# A nanobody against the toxin RelE, mutation by mutation

A glutamate projected from a helix of the target, the addiction module toxin RelE from the Parcubacteria group, and the starting nanobody laid its CDR1 loop against it. CDR2 lay along a helical stretch nearby, and CDR3 reached the target's N-terminal strand. All structures and effects described here were predictions from a model, and none was tested by experiment.

Target sequence: MEIRNFSTDVDKFLESLEEITRSKVSKVLHMLIMVGNEIEMPYSKSLGGGLFELRISGKVPIRIIYCFHENCAILLHAFAKKTDRIAKRELDLAKRRQTAIS

Starting nanobody: EVQLVESGGGLVQPGRSLTLSCAASGFYVELHGMGWYRQAPGKQRELVAAIGIGRTDYADSVKGRFTISRDNAKNSIYLQMNSLRPEDTALYYCAKTRFLAGLGRRPEEYDYWGQGTQVTVSS

The two are predicted to dock like this:
């Protein structure tokens, strides 16, 4: 499975993370590459509508919303999780980006 | 500011070994695909080795002789070149992909390039 980012804002967010968190992101991205669409909890969760979230645990949990497109996982939006649920604005941005791919 | 600085090139005899280094700044090699390219006089730049998260790939002409590796702590990549041949003579470039994680396969997939380090294999 190949990974691609939708835009550079995903890269910039992930590059801004502290070293320990970046290492965890790298490990979760590695899992997605190796396992592909069979990735599951605790690393990934379906959000419905062809959207998925990568889950990076830690003091400040990180989420990466992604979708599958043409044998690639497209990283749509990355953010720090502030509550138990993904805020509507984060999900809406990912949905808009998903639509732009198709 | 993204910078890539290659080192370790030189003049060596056929059959000898050489290790190239690429020190990166302005991004983390841990999160990006990286590659080594080479260009001989009068030839097009060609992929030698690529590394992504959990994956590597090599040109057929160097398989079994060259090894790409990554050191996240030093934010660097390396190319171990064994059993060098005169046809390995080239300017060797380090490059960073424009995307996260994956292998770069074509030059247009790389957005930053180093200045290169010369490897000359001659008796």

Numbering ran sequentially along each chain, with no antibody scheme, which made the glutamate target E15. Each step mutated the incumbent, the best nanobody up to that point.

## CDR1 and CDR2 along the helices

Step 1 was F27K, at a CDR1 phenylalanine that only grazed target E15. The mutation was predicted to be strongly deleterious, and the starting design remained the incumbent. The variant could not be placed reliably on the target, so no contacts explained the loss. A nearby glutamate was evidently not enough to make a lysine useful.

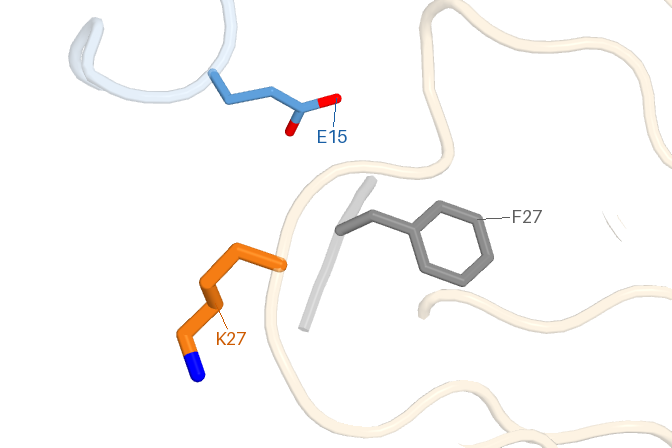
F27K laid onto the earlier pose beside target E15, with the old side chain in gray, the new one in orange and target residues in blue. Only one of the repeated predictions is pictured each time, with dashes for its possible hydrogen bonds; the text follows the consensus of the predictions, so the two can differ.

Step 2 combined L31Q and R55F. In CDR1, L31 rested against target L14, R22 and S26, while in CDR2, R55 formed a salt bridge with target E2 and touched I33. The pair came out far behind in the prediction and was dropped. No dependable binding mode emerged. Putting a polar amide where a leucine had been packed may have been costly, but the two mutations were not separated.

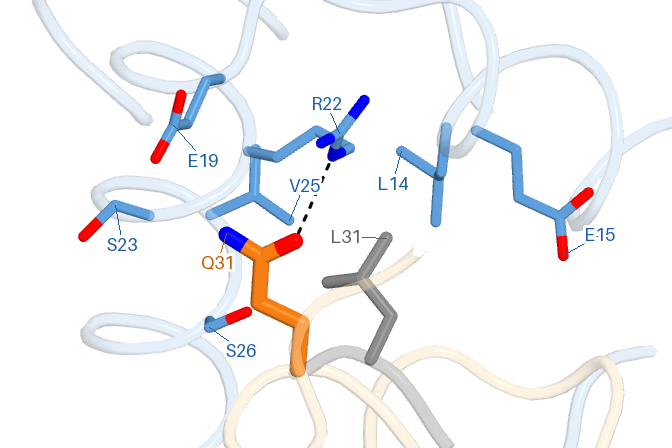
L31Q among target L14, E15, R22, V25 and S26.

Step 3 made F27Q and R55M, replacing the phenylalanine at the edge of target E15 and the arginine that met target E2 and I33. Together they were predicted to be highly beneficial, and this design became the incumbent.

Q27 brushed target D11, K12 and E15, while M55 kept the contact with target I33 without the salt bridge. Binder E30 left target S26, gaining a backbone hydrogen bond with target E15 and both packing and a salt bridge with target R22. Binder Y28 lost its backbone hydrogen bond with target E15, and binder E109 its salt bridge with target R4. Glutamine plausibly suited the charged rim, and methionine the nonpolar isoleucine, but neither could be credited alone.

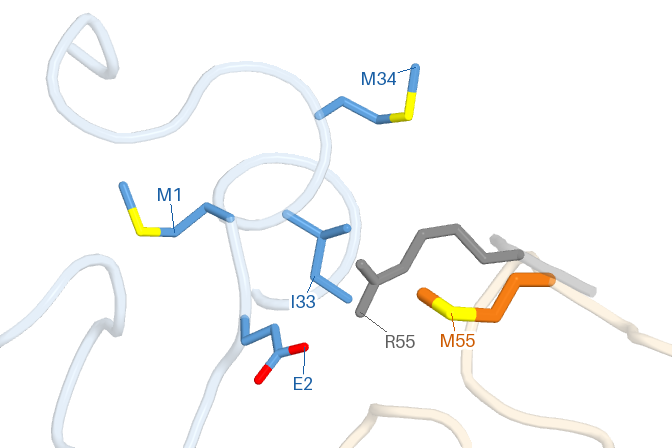
R55M with target M1, E2, I33 and M34.

## CDR3 between strand and helix

Step 4 was L100F, at a CDR3 leucine that lay against target D11. It was predicted to be very harmful, so the leucine stayed. The phenylalanine reached target N5, L14, L29 and L75, a largely hydrophobic group that would seem to suit it. However, binder E30 and H32 lost their backbone hydrogen bonds with target E15, and binder L31 came away from target R22. The larger ring may have won its contacts by unseating CDR1.

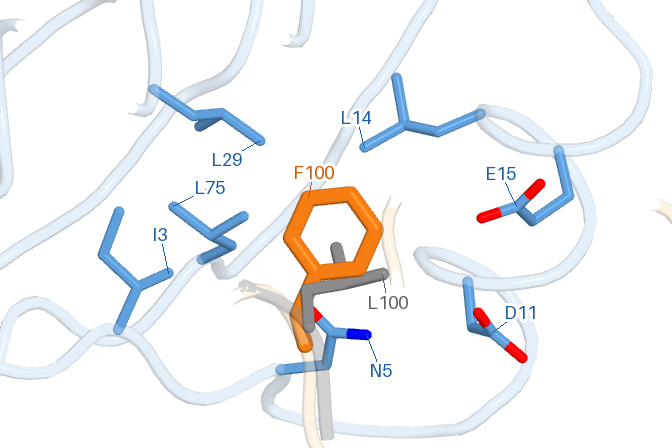
L100F with target N5, D11, L14, L29 and L75.

## Aliphatic side chains on the helical face

Step 5 paired V29N with L31V. V29 had only a glancing contact with target E15. L31 sat among target L14, E15, R22, V25 and S26 and shared a backbone hydrogen bond with E15. The variant fell far behind the incumbent in the prediction and was set aside. Its position on the target was uncertain. Valine might have been too short to fill the leucine's space, though the asparagine could also have disturbed the loop.

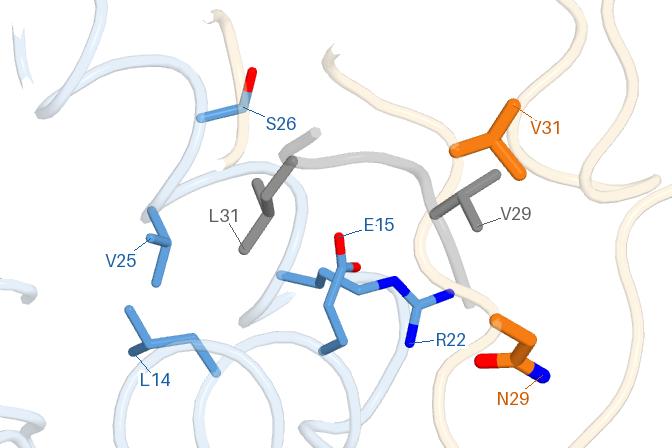
L31V and V29N laid onto the earlier pose, with target L14, E15, R22, V25 and S26.

Step 6 introduced L31F at that same leucine, along with I53L in CDR2, where the isoleucine lay against target S26, L29 and H30. The combination was predicted to be strongly deleterious and was not kept. It gave no trustworthy complex to inspect. Keeping both side chains hydrophobic was not sufficient, which suggested that shape mattered at one or both positions.

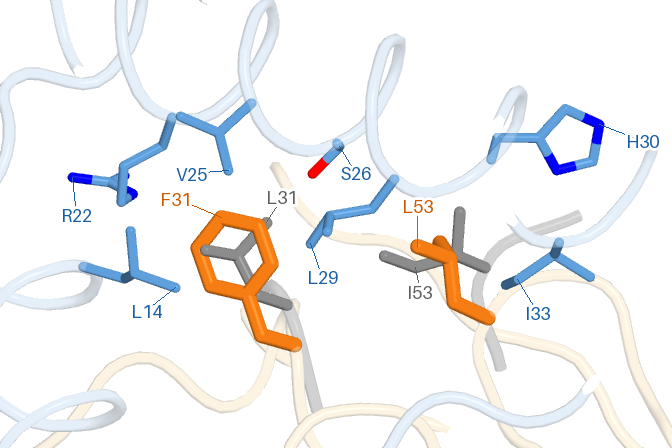
L31F and I53L with target L14, R22, S26, L29 and H30.

## CDR3 on the N-terminal strand

Step 7 was F99W, at a CDR3 ring that leaned on target R4. This mutation was predicted to be helpful, and it joined F27Q and R55M in the incumbent. The tryptophan still lay against R4, while binder R98 gained a backbone hydrogen bond with target N5 and binder L100 gained packing against the same asparagine. An indole offers a broader face to an arginine than a phenyl ring does, and it may have settled the loop along the strand.

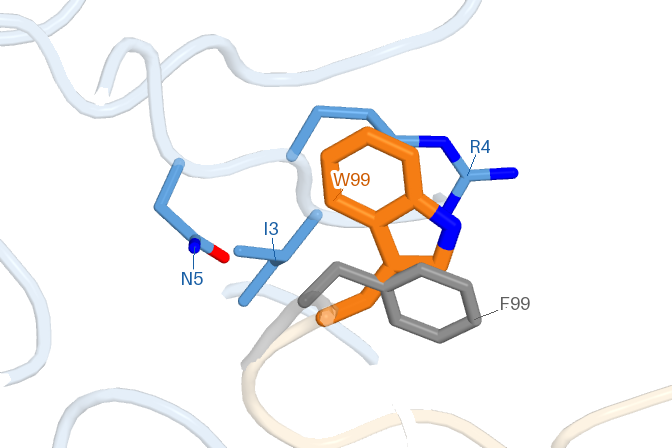
F99W with target I3, R4 and N5.

## CDR1 around target E15 and R22

Step 8, Y28F, removed the hydroxyl from a tyrosine that rested on target E15 and R22. The prediction put it far behind, and the tyrosine was retained. F28 kept the contact with R22 but not with E15, and in CDR3, binder R105 lost a salt bridge with target E2. The hydroxyl may have helped position the ring between the charged side chains, although no hydrogen bond from it was identified.

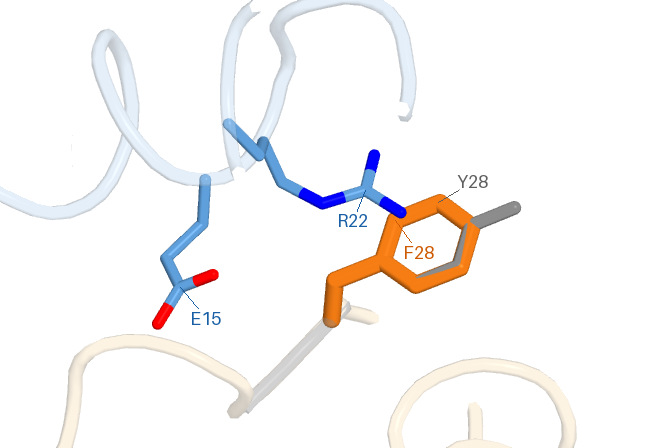
Y28F with target E15 and R22.

Step 9 made L31F alone, at the leucine enclosed by target L14, E15, R22, V25 and S26. It was predicted to be very harmful, and the incumbent stood. The ring extended to target L29 but lost its contacts with E15. Binder E30 and H32 also lost their backbone hydrogen bonds with that glutamate, and H32 its packing there. As in step 4, added bulk seemed to reach more hydrophobic surface at the cost of CDR1's fit around E15.

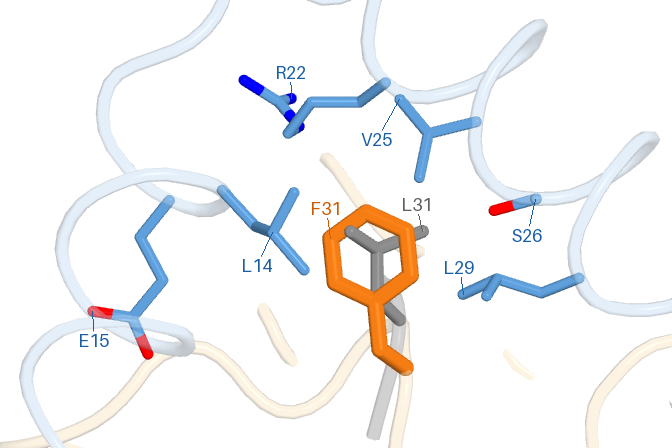
L31F with target L14, E15, R22, V25, S26 and L29.

## Loop contacts across the strand and helices

Step 10 combined R98S and L100I in CDR3. Both old residues shared backbone hydrogen bonds with target N5, and L100 also touched target N5 and D11. The pair was predicted to be strongly deleterious and was discarded. The nanobody had no well-defined placement. Backbone bonds can in principle survive a side-chain change, but a β-branched isoleucine or a small serine might have altered the loop shape they required.

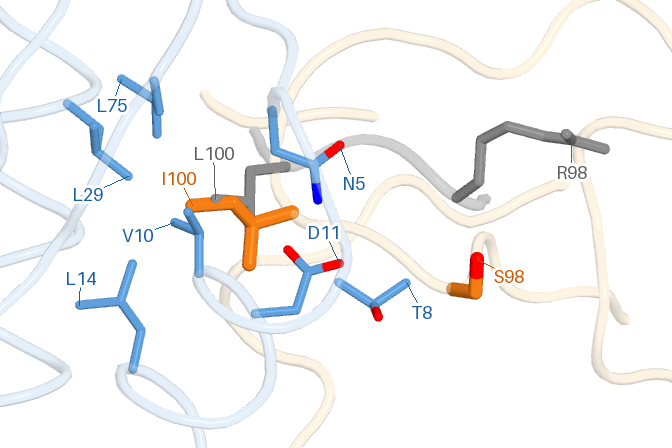
L100I and R98S with target N5, D11, L14, L29 and L75.

Step 11 made Q27F and Y28D in CDR1. Q27 skirted target D11, K12 and E15, and Y28 lay on target E15 and R22. This variant came out far behind in the prediction, leaving the incumbent unchanged. No reliable complex was obtained. Aspartate removed the ring and probably brought negative charge near E15, but its effect could not be separated from the return of phenylalanine at binder position 27.

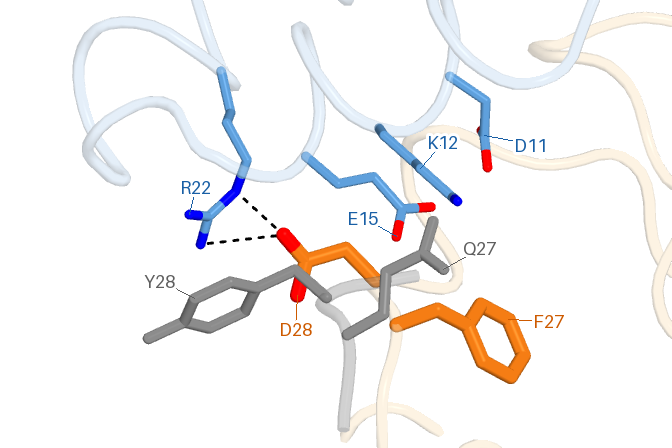
Y28D and Q27F with target D11, K12, E15 and R22.

Step 12 joined Y28M to L31K. Both old side chains touched target E15 and R22, and the leucine also met target L14, V25 and S26. The mutations were predicted to be very harmful together, and neither was carried forward. The binding mode was unresolved. A charge in the leucine's partly nonpolar seat, close to target R22, was one plausible cause, and loss of the tyrosine was another.

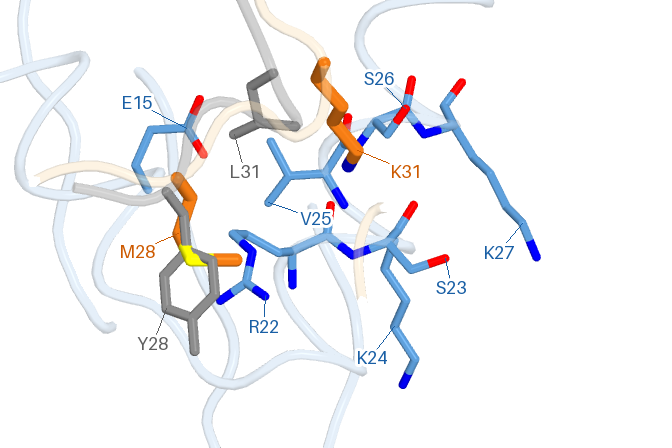
L31K and Y28M laid onto the earlier pose, with target E15, R22, V25 and S26.

Step 13 made G54E in CDR2 and R105K in CDR3. G54 just reached target H30, while R105 formed a salt bridge with target E2 and sat near the like charge of target R4. The incumbent stayed far ahead of this variant in the prediction. Without a dependable structure, the cause remained open. CDR2 may have needed the flexibility of glycine, or lysine may have failed to reproduce the arginine's geometry.

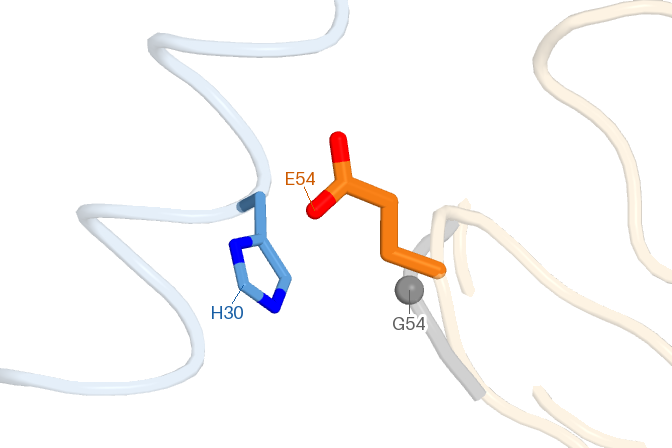
G54E beside target H30.

Step 14 combined V29I, at the valine on the fringe of target E15, with L31Y, at the leucine seated between target L14 and S26. It was predicted to be strongly deleterious and was rejected. The variant's contacts could not be assigned with confidence. Tyrosine probably posed the same problem of bulk as phenylalanine in step 9, though V29I might have contributed.

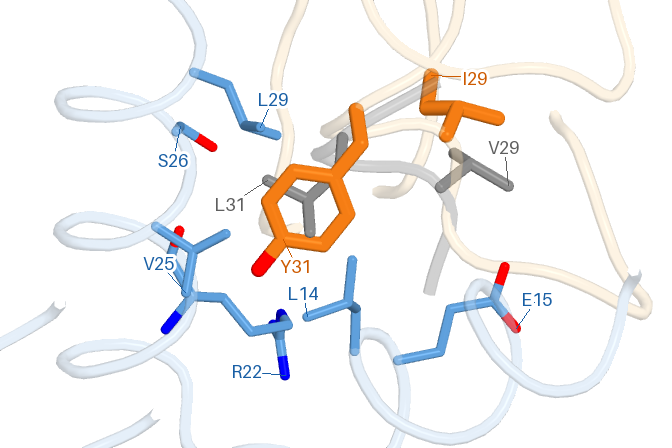
L31Y and V29I with target L14, E15, R22, V25, S26 and L29.

Step 15 paired Q27M with R105I. The glutamine lightly touched target D11, K12 and E15, and the arginine was paired with target E2, near R4. The design came out far behind in the prediction and was not retained. M27 only skimmed E15, and I105 made no persistent contact. Binder E30 and L31 lost their backbone hydrogen bonds with target E15, and L31 also parted from target V25. Either the missing salt bridge or the loosened CDR1 could have accounted for the result.

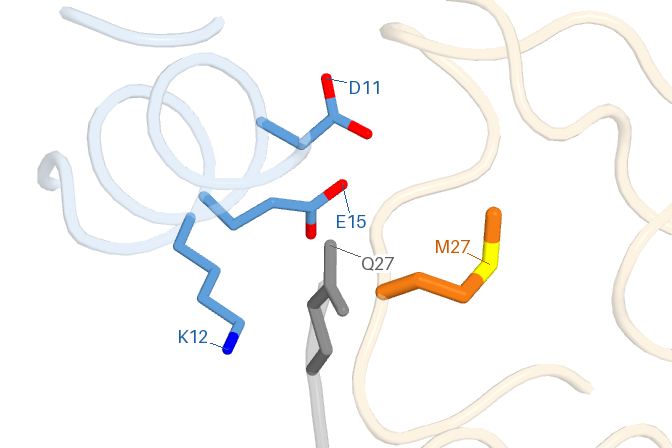
Q27M with target D11, K12 and E15.

## Side-chain size against the helices

Step 16 was Y28S, which put a small hydroxyl-bearing residue in place of the tyrosine on target E15 and R22. It was predicted to be very harmful, and the tyrosine stayed. Serine touched R22 but not E15, just as phenylalanine had in step 8. Neither a ring nor a hydroxyl sufficed alone, suggesting that the whole tyrosine was needed to span the two target residues.

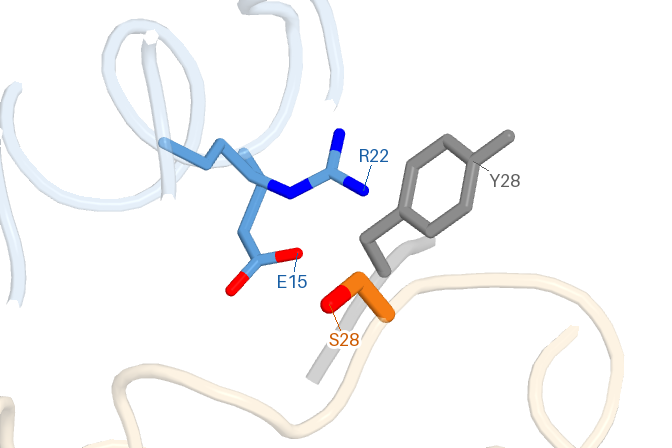
Y28S with target E15 and R22.

Step 17 made L31I and I53Y. L31 nestled among target L14, E15, R22, V25 and S26, and I53 covered target S26, L29 and H30. The pair was predicted to be strongly deleterious, so the incumbent was kept. No credible arrangement on the target emerged. The shifted branch at binder position 31 or the large ring at 53 might have spoiled a close fit around target S26.

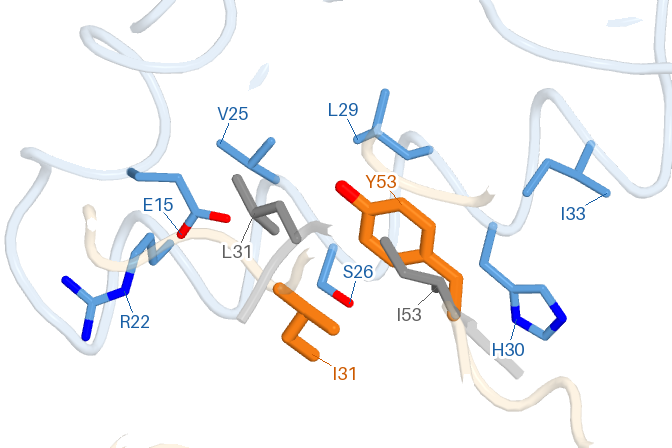
I53Y and L31I laid onto the earlier pose, with target E15, R22, S26, L29 and H30.

## The interface as a whole

The best design was the one from step 7. It carried F27Q, R55M and F99W, came out far ahead of the starting nanobody in the prediction, and had a confidently modelled interface.

Final nanobody: EVQLVESGGGLVQPGRSLTLSCAASGQYVELHGMGWYRQAPGKQRELVAAIGIGMTDYADSVKGRFTISRDNAKNSIYLQMNSLRPEDTALYYCAKTRWLAGLGRRPEEYDYWGQGTQVTVSS

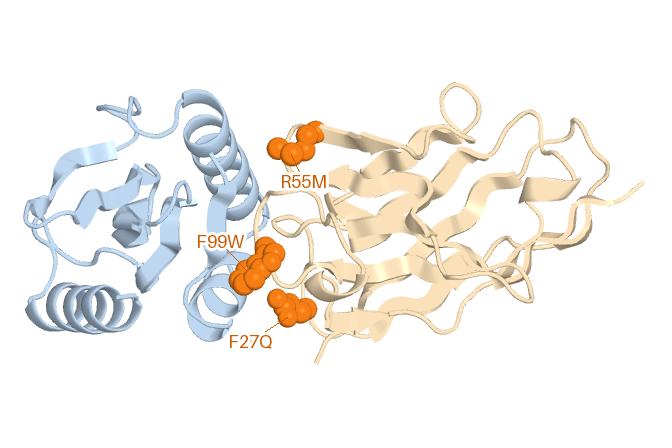
The whole final complex, with the target in pale blue, the nanobody in pale orange and the side chains changed by F27Q, R55M and F99W as orange spheres.

The predictions favored a binder whose CDR1 fitted closely around target E15 and R22. Binder E30, L31 and H32 shared backbone hydrogen bonds with E15, while E30 paired with R22 and H32 also hydrogen-bonded to target D11. Single mutations supported tyrosine over phenylalanine or serine at binder position 28, and leucine over phenylalanine at 31. Every other replacement of L31 also fell far behind, though always alongside a second mutation.

In CDR2, the favored design placed nonpolar side chains on the helix, with I53 against target S26, L29 and H30, and M55 against target I33. That methionine was supported only jointly with the polar Q27 at the rim of CDR1. Along the strand, the predictions preferred tryptophan at binder position 99 against target R4, flanked by backbone hydrogen bonds with target N5. Binder R105 supplied a salt bridge with target E2, although its own worth was never isolated.

The predictions argued against aromatic bulk at binder positions 31 and 100, against trimming Y28, and against lysine at 27. Above all, they disfavored extra hydrophobic contact that came at the expense of CDR1's hydrogen bonds with target E15.